Antibody variants against a YlxP-like protein

How does an antibody grip a surface where oily side chains, charged groups and exposed backbone lie side by side? This site on a YlxP-like protein from Bacillota spreads all three across a helix, strands and loops. Covering the nonpolar parts displaces water from their polar neighbours, which then need new partners.

The target sequence: MMVGVCFMTVMMYEPNSLKEKRHILKSIIERIKSRFNVSIAEVGQQDKWQIAEIGFSCVSNSRRHADEMINEVIKFIERDGRVDITQCEVEIS

The starting antibody Fv: VH: QVQLVQSGAEVKKPGASVKVSCKASGYKFTSYRMNWVRQATGQGLEWMGWMWPSTGLPGYAQKFQGRVTMTRNTSISTAYMELSSLRSEDTAVYYCARLGVFEISPPSRGLDVWGQGTTVTVSS VL: QSVLTQPPSVSAAPGQKVTISCSGSSSDIGNRPVYWYQQLPGTAPKLLIYSNSNRASGIPDRFSGSKSGTSATLGITGLQTGDEADYYCGTYLKDDTKYMVFGGGTKLTVL

The predicted pose of the binder on its target:
């Protein structure tokens, strides 16, 4: 059993409130949950308007499949365009 | 001390490929996006692409799609840029540069650490 | 042709002040932070200014940056012969095929 974990920091330039930030993040997270078999949440910087920490994880029977799923989630976030990923750490164990 | 050290100068013929290395030290290599920027003699800076060392996921400038490959070996903290089907206009100095993050309000980024550059000359 | 427009050269005497402009559009400078890089002859570029006006570590306060609308300015006071360099503005776009863009560069000559 392989467990893939990704921790990322994202920045947003457009929000002018915590409510606006959380609306963007909720939208992104819900879309990811509907397309990918991952557990995902905002895990830090909840009180900042323009920065958030996001964590997600997946379970797989192979390292390659875990890598591929993590990469597809990252590409999905990049293509969304409402957030910019500034840090991204991945562990597969 | 944060440092990026690149491989030495290369001379290539048209049609060949070149692979430039960029070894990082003094920071957690997998935590920061690596970028490649080139500069022809007497010309400006041209962004080629980025790569996430943690996953290997790249993002290439459209001009270089299909000719460039950016990779890494995390066990030796080294990034690579390979450019194929070389032409004389690919003669340039190639830089790796780390995308740093400045935790101010609002948050900001910048290429805060640069390699020394690798001269690639393409001539017959 | 660069998305960001800079004058190709500027010059001034030692001790004087010079400004270097960087013109863009609402889709780049207008909505994104501006960065300035100094490239001394024969060396790699060095980050000078980040986020419009913040000096990078070790950069003297005679270097300053500002942004207004779709235009950014690098100011250098008390010019020294060691300031002779190429200066580039830059920014980031949301499009990952054009993620970073640089101005065409400005050669500063100290006469």
């Amino acid at each position: 059993m392989m467990v893939g974990v990704c921790f990322m920091t994202v920045m947003m330039y457009e929000p002018n409130s915590l409510k606006e930030k959380r609306h963007i993040l909720k939208s992104i997270i819900e879309r990811i949950k509907s397309r990918f078999n991952v557990s995902i949440a905002e895990v830090g910087q909840q009180d900042k308007w323009q920065i958030a920490e996001i964590g997600f994880s997946c379970v797989s029977n192979s390292r390659r499949h875990a890598d591929e799923m993590i990469n597809e989630v990252i590409k999905f976030i990049e293509r969304d365009g409402r957030v910019d990923i500034t840090q991204c750490e991945v562990e597969i164990s | 001390q944060v440092q990026l050290v690149q491989s030495g100068a290369e001379v290539k013929k048209p049609g060949a490929s070149v692979k430039v290395s960029c070894k990082a030290s003094g920071y957690k290599f997998t935590s920061y996006r690596m970028n490649w920027v080139r500069q022809a003699t007497g010309q400006g800076l041209e962004w080629m692409g980025w790569m996430w060392p943690s996953t290997g996921l790249p993002g290439y400038a459209q001009k270089f799609q299909g000719r460039v490959t950016m990779t890494r070996n995390t066990s030796i903290s080294t990034a690579y840029m390979e450019l194929s089907s070389l032409r004389s206009e690919d003669t340039a100095v190639y830089y790796c540069a780390r995308l740093g993050v400045f935790e101010i309000s609002p948050p900001s980024r910048g290429l805060d650490v640069w390699g020394q550059g690798t001269t690639v000359t393409v001539s017959s | 042709q660069s998305v960001l427009t800079q004058p190709p050269s500027v010059s001034a005497a030692p001790g004087q002040k010079v400004t270097i402009s960087c013109s863009g559009s609402s889709s780049d400078i207008g909505n994104r932070p501006v960065y300035w890089y100094q490239q001394l002859p024969g060396t790699a570029p060095k980050l000078l200014i980040y986020s419009n006006s913040n000096r990078a570590s070790g950069i003297p306060d005679r270097f300053s940056g500002s942004k207004s609308g779709t235009s950014a300015t690098l100011g250098i006071t008390g010019l020294q012969t060691g300031d002779e360099a190429d200066y580039y503005c830059g920014t980031y776009l949301k499009d990952d095929t054009k993620y970073m863009v640089f101005g065409g560069g400005t050669k500063l000559t100290v006469l």

Every structure and outcome here comes from computer prediction, and none has been measured. Numbering is sequential along each chain, and antibody residues are marked heavy or light. Each design is built on the current lead and compared with it, beginning with the starting Fv.

1. What happens when heavy T30Y in CDR-H1 comes with heavy S54N in CDR-H2? Predicted affinity is far lower. Heavy Thr30 only grazes target Cys88, while heavy Ser54 hydrogen-bonds to that residue's backbone. With both enlarged, the antibody cannot be placed reliably. Crowding against the strand is plausible, but neither swap can be blamed alone.

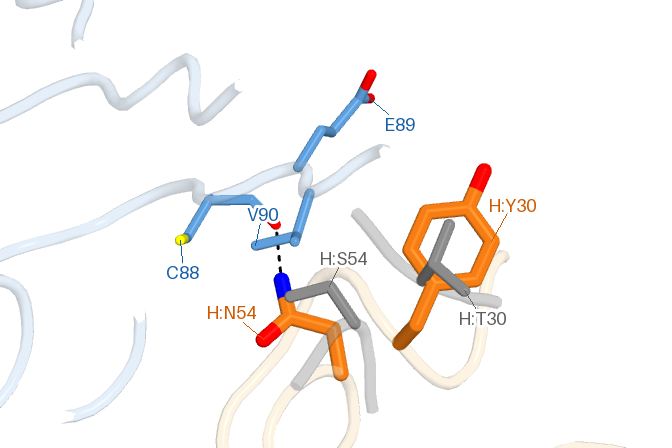
Heavy S54N and T30Y, with old side chains in gray, new ones in orange, and target Cys88, Glu89 and Val90 in blue. Each close-up shows one of several predicted models, with close polar atoms joined by dashes; a bond that most other predictions lack is treated as absent in the text.

2. What does heavy S31G do in CDR-H1? It leaves predicted affinity about the same. The serine hydrogen-bonds to target Glu89, whereas glycine makes no lasting contact. That bond seems dispensable, perhaps because water serves the glutamate equally well. Serine stays.

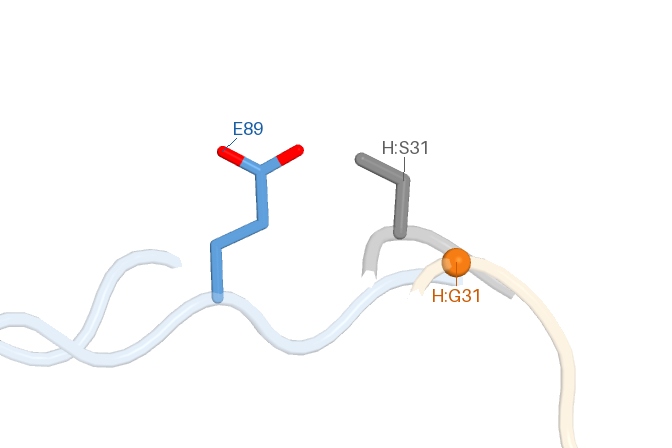
Heavy S31G beside target Glu89.

3. How does heavy L57I, an exchange of isomers in CDR-H2, fare? Predicted affinity is lower. Leucine rests against Ile74 and Lys75 on the target helix, and with isoleucine the binding arrangement becomes uncertain. Isoleucine branches closer to the backbone, so it may present the same bulk in an awkward shape.

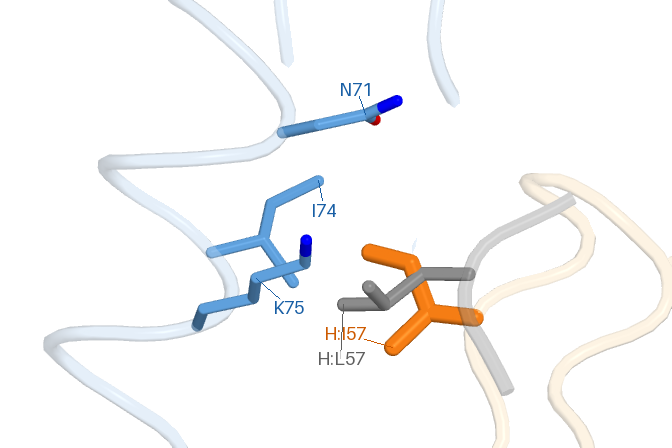
Heavy L57I with target Asn71, Ile74 and Lys75.

4. What follows from heavy R109N in CDR-H3? Predicted affinity hardly moves, and the swap is not kept. Arginine lies against target Met11 and Thr86 and forms a salt bridge with Asp84; asparagine merely brushes the first two. Meanwhile, light Lys98 gains hydrogen bonds to the target backbone at Glu78, Asp80 and Val83, which may offset the loss.

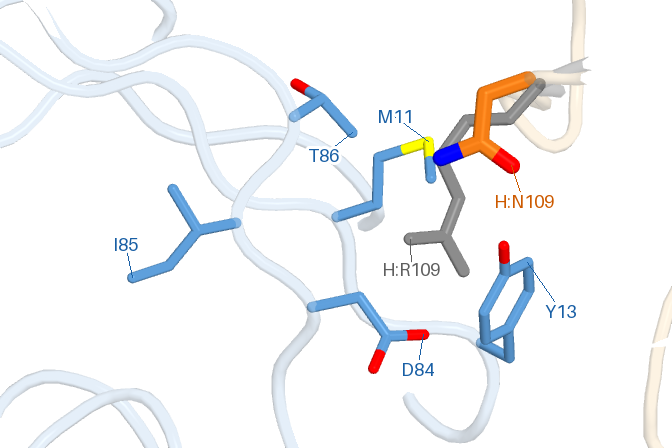
Heavy R109N among target Met11, Tyr13, Asp84, Ile85 and Thr86.

5. And heavy Y32F in CDR-H1 together with light R32K in CDR-L1? Predicted affinity is essentially unchanged. Neither ring at heavy 32 holds a steady contact in this comparison. Light Arg32 leans on target Tyr13, a contact lysine gives up, but light Lys94 gains a hydrogen bond to the backbone of target Val83 and packing against Asp84. These changes may cancel, and the current lead stands.

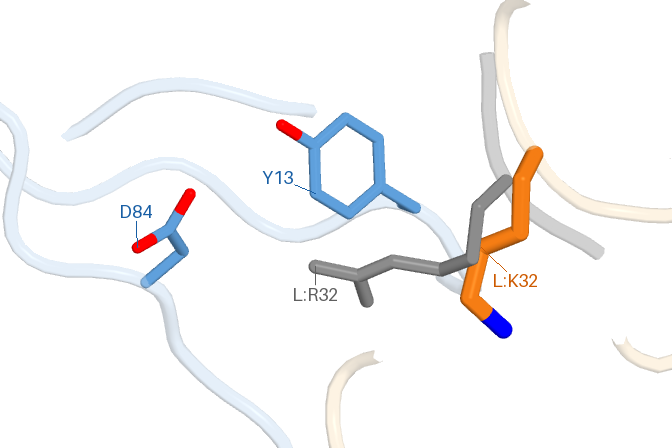
Light R32K near target Tyr13 and Asp84.

6. Where does heavy P107T, in CDR-H3, take us? To lower predicted affinity. Proline sits against target Met11, while the threonine design has no dependable placement. Proline offers a nonpolar ring and restrains the backbone, and losing either property could matter.

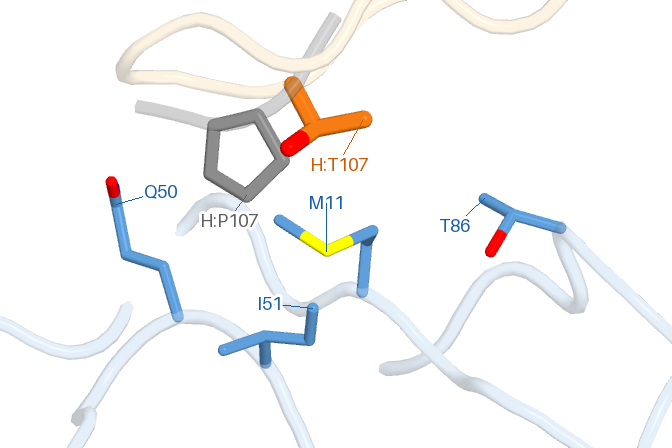
Heavy P107T with target Met11, Gln50, Ile51 and Thr86.

7. What comes of heavy R33E in CDR-H1? Much lower predicted affinity results. Arginine forms a salt bridge with target Glu78 and hydrogen-bonds to the backbone of Ile85. With glutamate, no convincing complex emerges, probably because a pair of opposite charges has become a repelling pair.

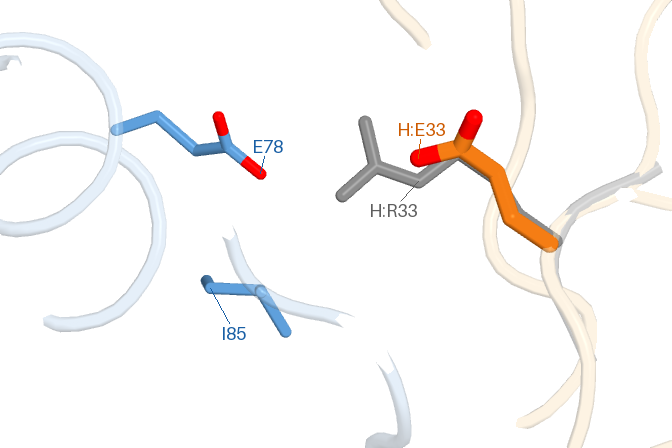
Heavy R33E beside target Glu78 and Ile85.

8. How about heavy W52L in CDR-H2? Here predicted affinity is far lower. Tryptophan spreads across target Ile85, Gln87 and Cys88, and the leucine design cannot be positioned with confidence. Although also hydrophobic, leucine probably cannot cover this stretch of strand as a broad, flat ring does.

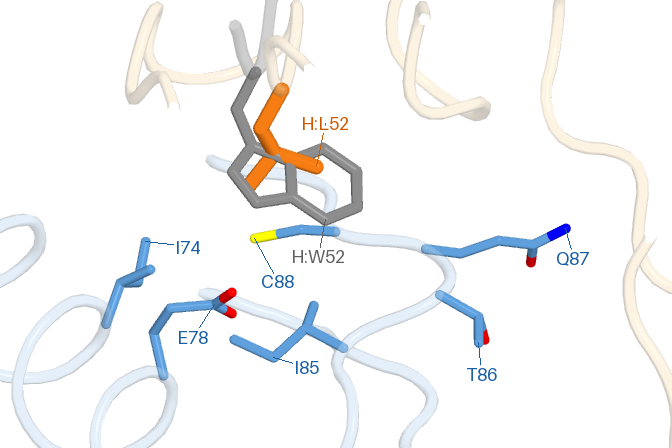
Heavy W52L with target Ile74, Glu78, Ile85, Thr86, Gln87 and Cys88.

9. What would you expect of heavy L57V in CDR-H2? Predicted affinity comes out lower. Leucine's packing against target Ile74 and Lys75 gives way to an unsettled complex. Valine and isoleucine both branch at the first side-chain carbon, which suggests that leucine's more distant fork fits the helix better.

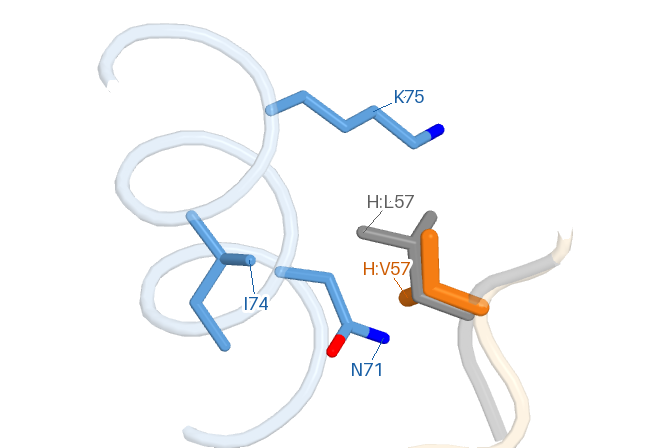
Heavy L57V with target Asn71, Ile74 and Lys75.

10. What is the effect of heavy L99A at the base of CDR-H3? Predicted affinity is higher, and this design becomes the current lead. Neither side chain steadily touches the target, so direct contact does not explain it. Elsewhere, heavy Thr55 gains a hydrogen bond to target Asn71, heavy Val101 meets target Gln87, and light Lys94 meets target Gly81, while heavy Arg109 leaves target Thr86. The smaller residue may let the loops settle differently.

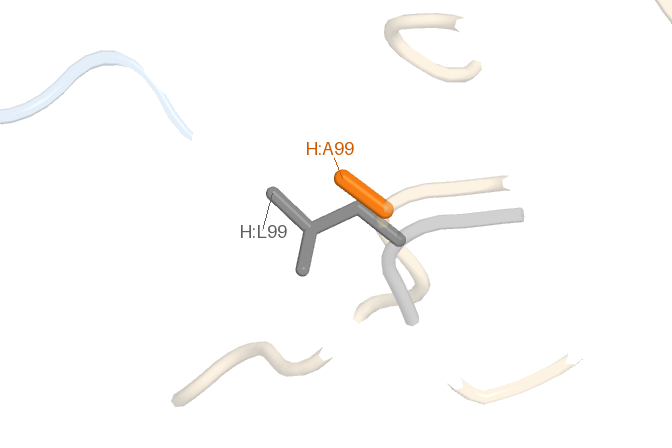
Heavy L99A, with no target residue close enough to draw.

11. How does the new lead take heavy R33K in CDR-H1? Its predicted affinity stays roughly level, so the swap is set aside. Lysine keeps the salt bridge to target Glu78 but loses arginine's hydrogen bond to the Ile85 backbone. Heavy Arg109 regains target Thr86, and heavy Val101 loses target Gln87. Set beside the glutamate result, this suggests that positive charge matters more than the backbone bond.

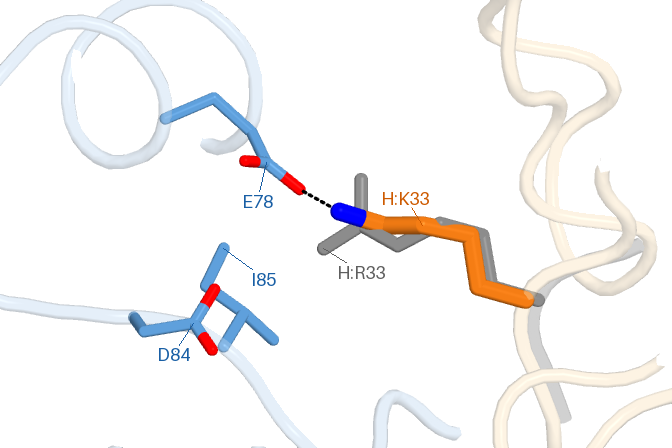
Heavy R33K near target Glu78, Asp84 and Ile85.

12. What if heavy T55E in CDR-H2 is paired with light R32Y in CDR-L1? The pair gives far lower predicted affinity. Heavy Thr55 hydrogen-bonds to target Asn71 and nestles against Val90, while light Arg32 only skims target Tyr13 and Gly81. After the swaps, the docking is in doubt. A long, charged glutamate may suit threonine's niche poorly, but the tyrosine could also be responsible.

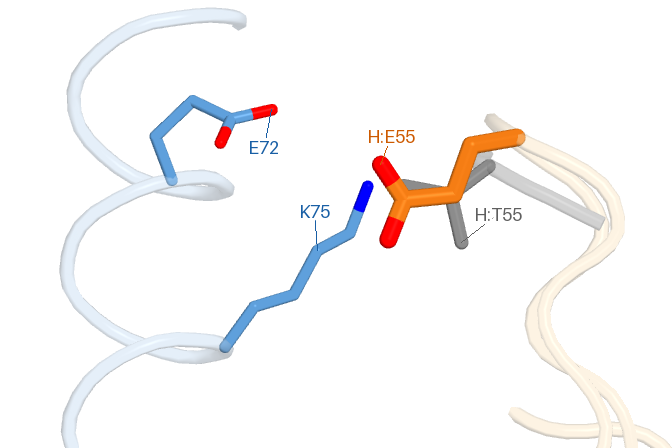
Heavy T55E with target Glu72 and Lys75, the old binder laid onto the new pose.

13. Which way does heavy R109L in CDR-H3 go? Toward higher predicted affinity, and it joins the current lead. Arginine's salt bridge to target Asp84 and hydrogen bond to the Ile85 backbone are replaced by leucine's packing against Asp84 and Thr86. Heavy Ser31 and Ser54 gain hydrogen bonds to the target backbone at Cys88 and Val90 respectively, and heavy Pro107 gains packing against target Met11. Contacts of heavy Val101, heavy Pro106 and light Lys94 with target Gln87, Gln50 and Gly81 lapse. A compact nonpolar side chain may seat the antibody better along the strand.

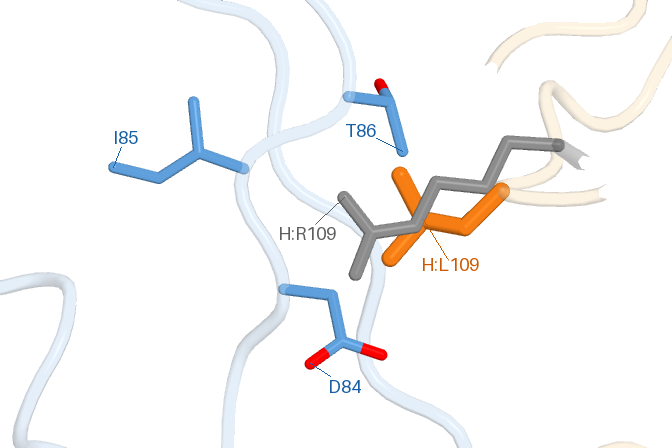
Heavy R109L against target Asp84, Ile85 and Thr86.

14. What do heavy R33K in CDR-H1 and heavy I104N in CDR-H3 do together? Predicted affinity is higher, and both are carried forward. Lysine again holds target Glu78 and gives up the Ile85 backbone, while heavy 104 has no stable contact before or after. The contacts leave the gain unexplained. R33K alone was neutral, but on a different lead, so the credit belongs to the pair.

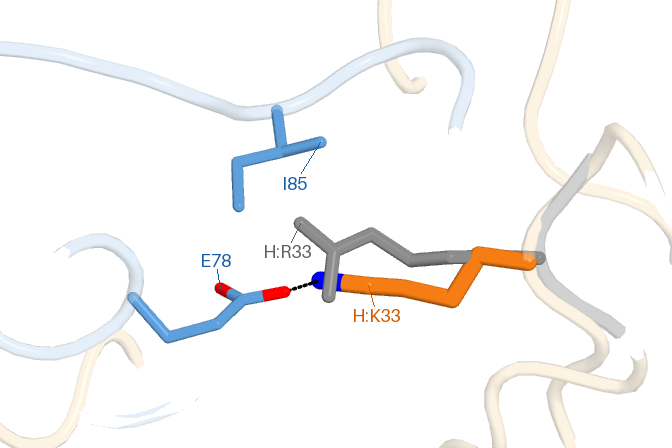
Heavy R33K beside target Glu78 and Ile85.

15. What does heavy L109H bring to CDR-H3? Predicted affinity is far lower, so leucine stays. Leucine touches target Asp84 and Thr86, whereas histidine keeps only Thr86. Heavy Pro107 also loses target Thr9 and Thr86, though heavy Val101 picks up target Thr86 and Gln87. Since asparagine was tolerated in place of arginine, polarity alone is a doubtful explanation; the rigid ring may shift the loop.

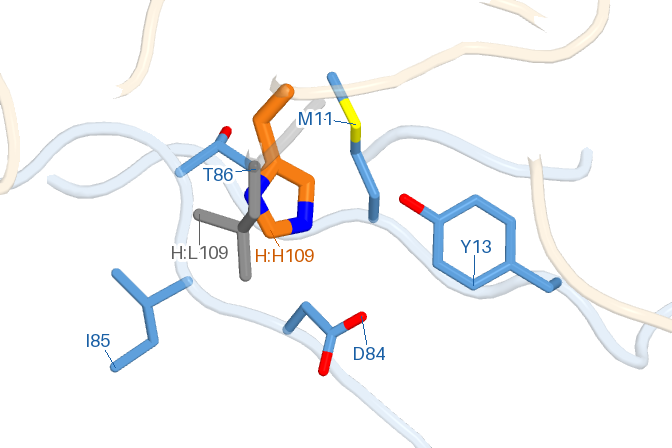
Heavy L109H among target Met11, Tyr13, Asp84, Ile85 and Thr86.

The best design of the series carries heavy R33K, L99A, I104N and R109L, and its predicted affinity is far higher than that of the start.

Its sequence: VH: QVQLVQSGAEVKKPGASVKVSCKASGYKFTSYKMNWVRQATGQGLEWMGWMWPSTGLPGYAQKFQGRVTMTRNTSISTAYMELSSLRSEDTAVYYCARAGVFENSPPSLGLDVWGQGTTVTVSS VL: QSVLTQPPSVSAAPGQKVTISCSGSSSDIGNRPVYWYQQLPGTAPKLLIYSNSNRASGIPDRFSGSKSGTSATLGITGLQTGDEADYYCGTYLKDDTKYMVFGGGTKLTVL

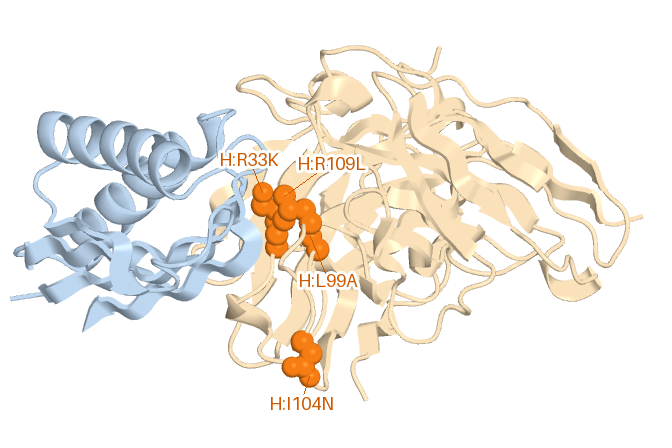
The whole final complex, with the target pale blue, the antibody pale orange, and side chains that differ from the start as orange spheres.

So what does this target want? The predictions favor a positive side chain at heavy 33 facing target Glu78, a broad tryptophan at heavy 52 over target Ile85 to Cys88, and leucine at heavy 57 against the helix. In CDR-H3 they favor alanine at heavy 99, proline at heavy 107 against target Met11, and leucine at heavy 109 over target Asp84 and Thr86. The small hydroxyl residues heavy Ser54 and Thr55 hydrogen-bond to the target's Val90 backbone and Asn71, though each was changed only alongside another swap. In the final model, light Arg32 and Lys98 pair with target Asp84, and light Lys94 with target Glu14.

The predictions disfavor negative charge at heavy 33, leucine at heavy 52, early branching at heavy 57, threonine at heavy 107 and histidine at heavy 109. They forgive the loss of several individual polar contacts more readily than a reversed charge or a poorly fitting shape.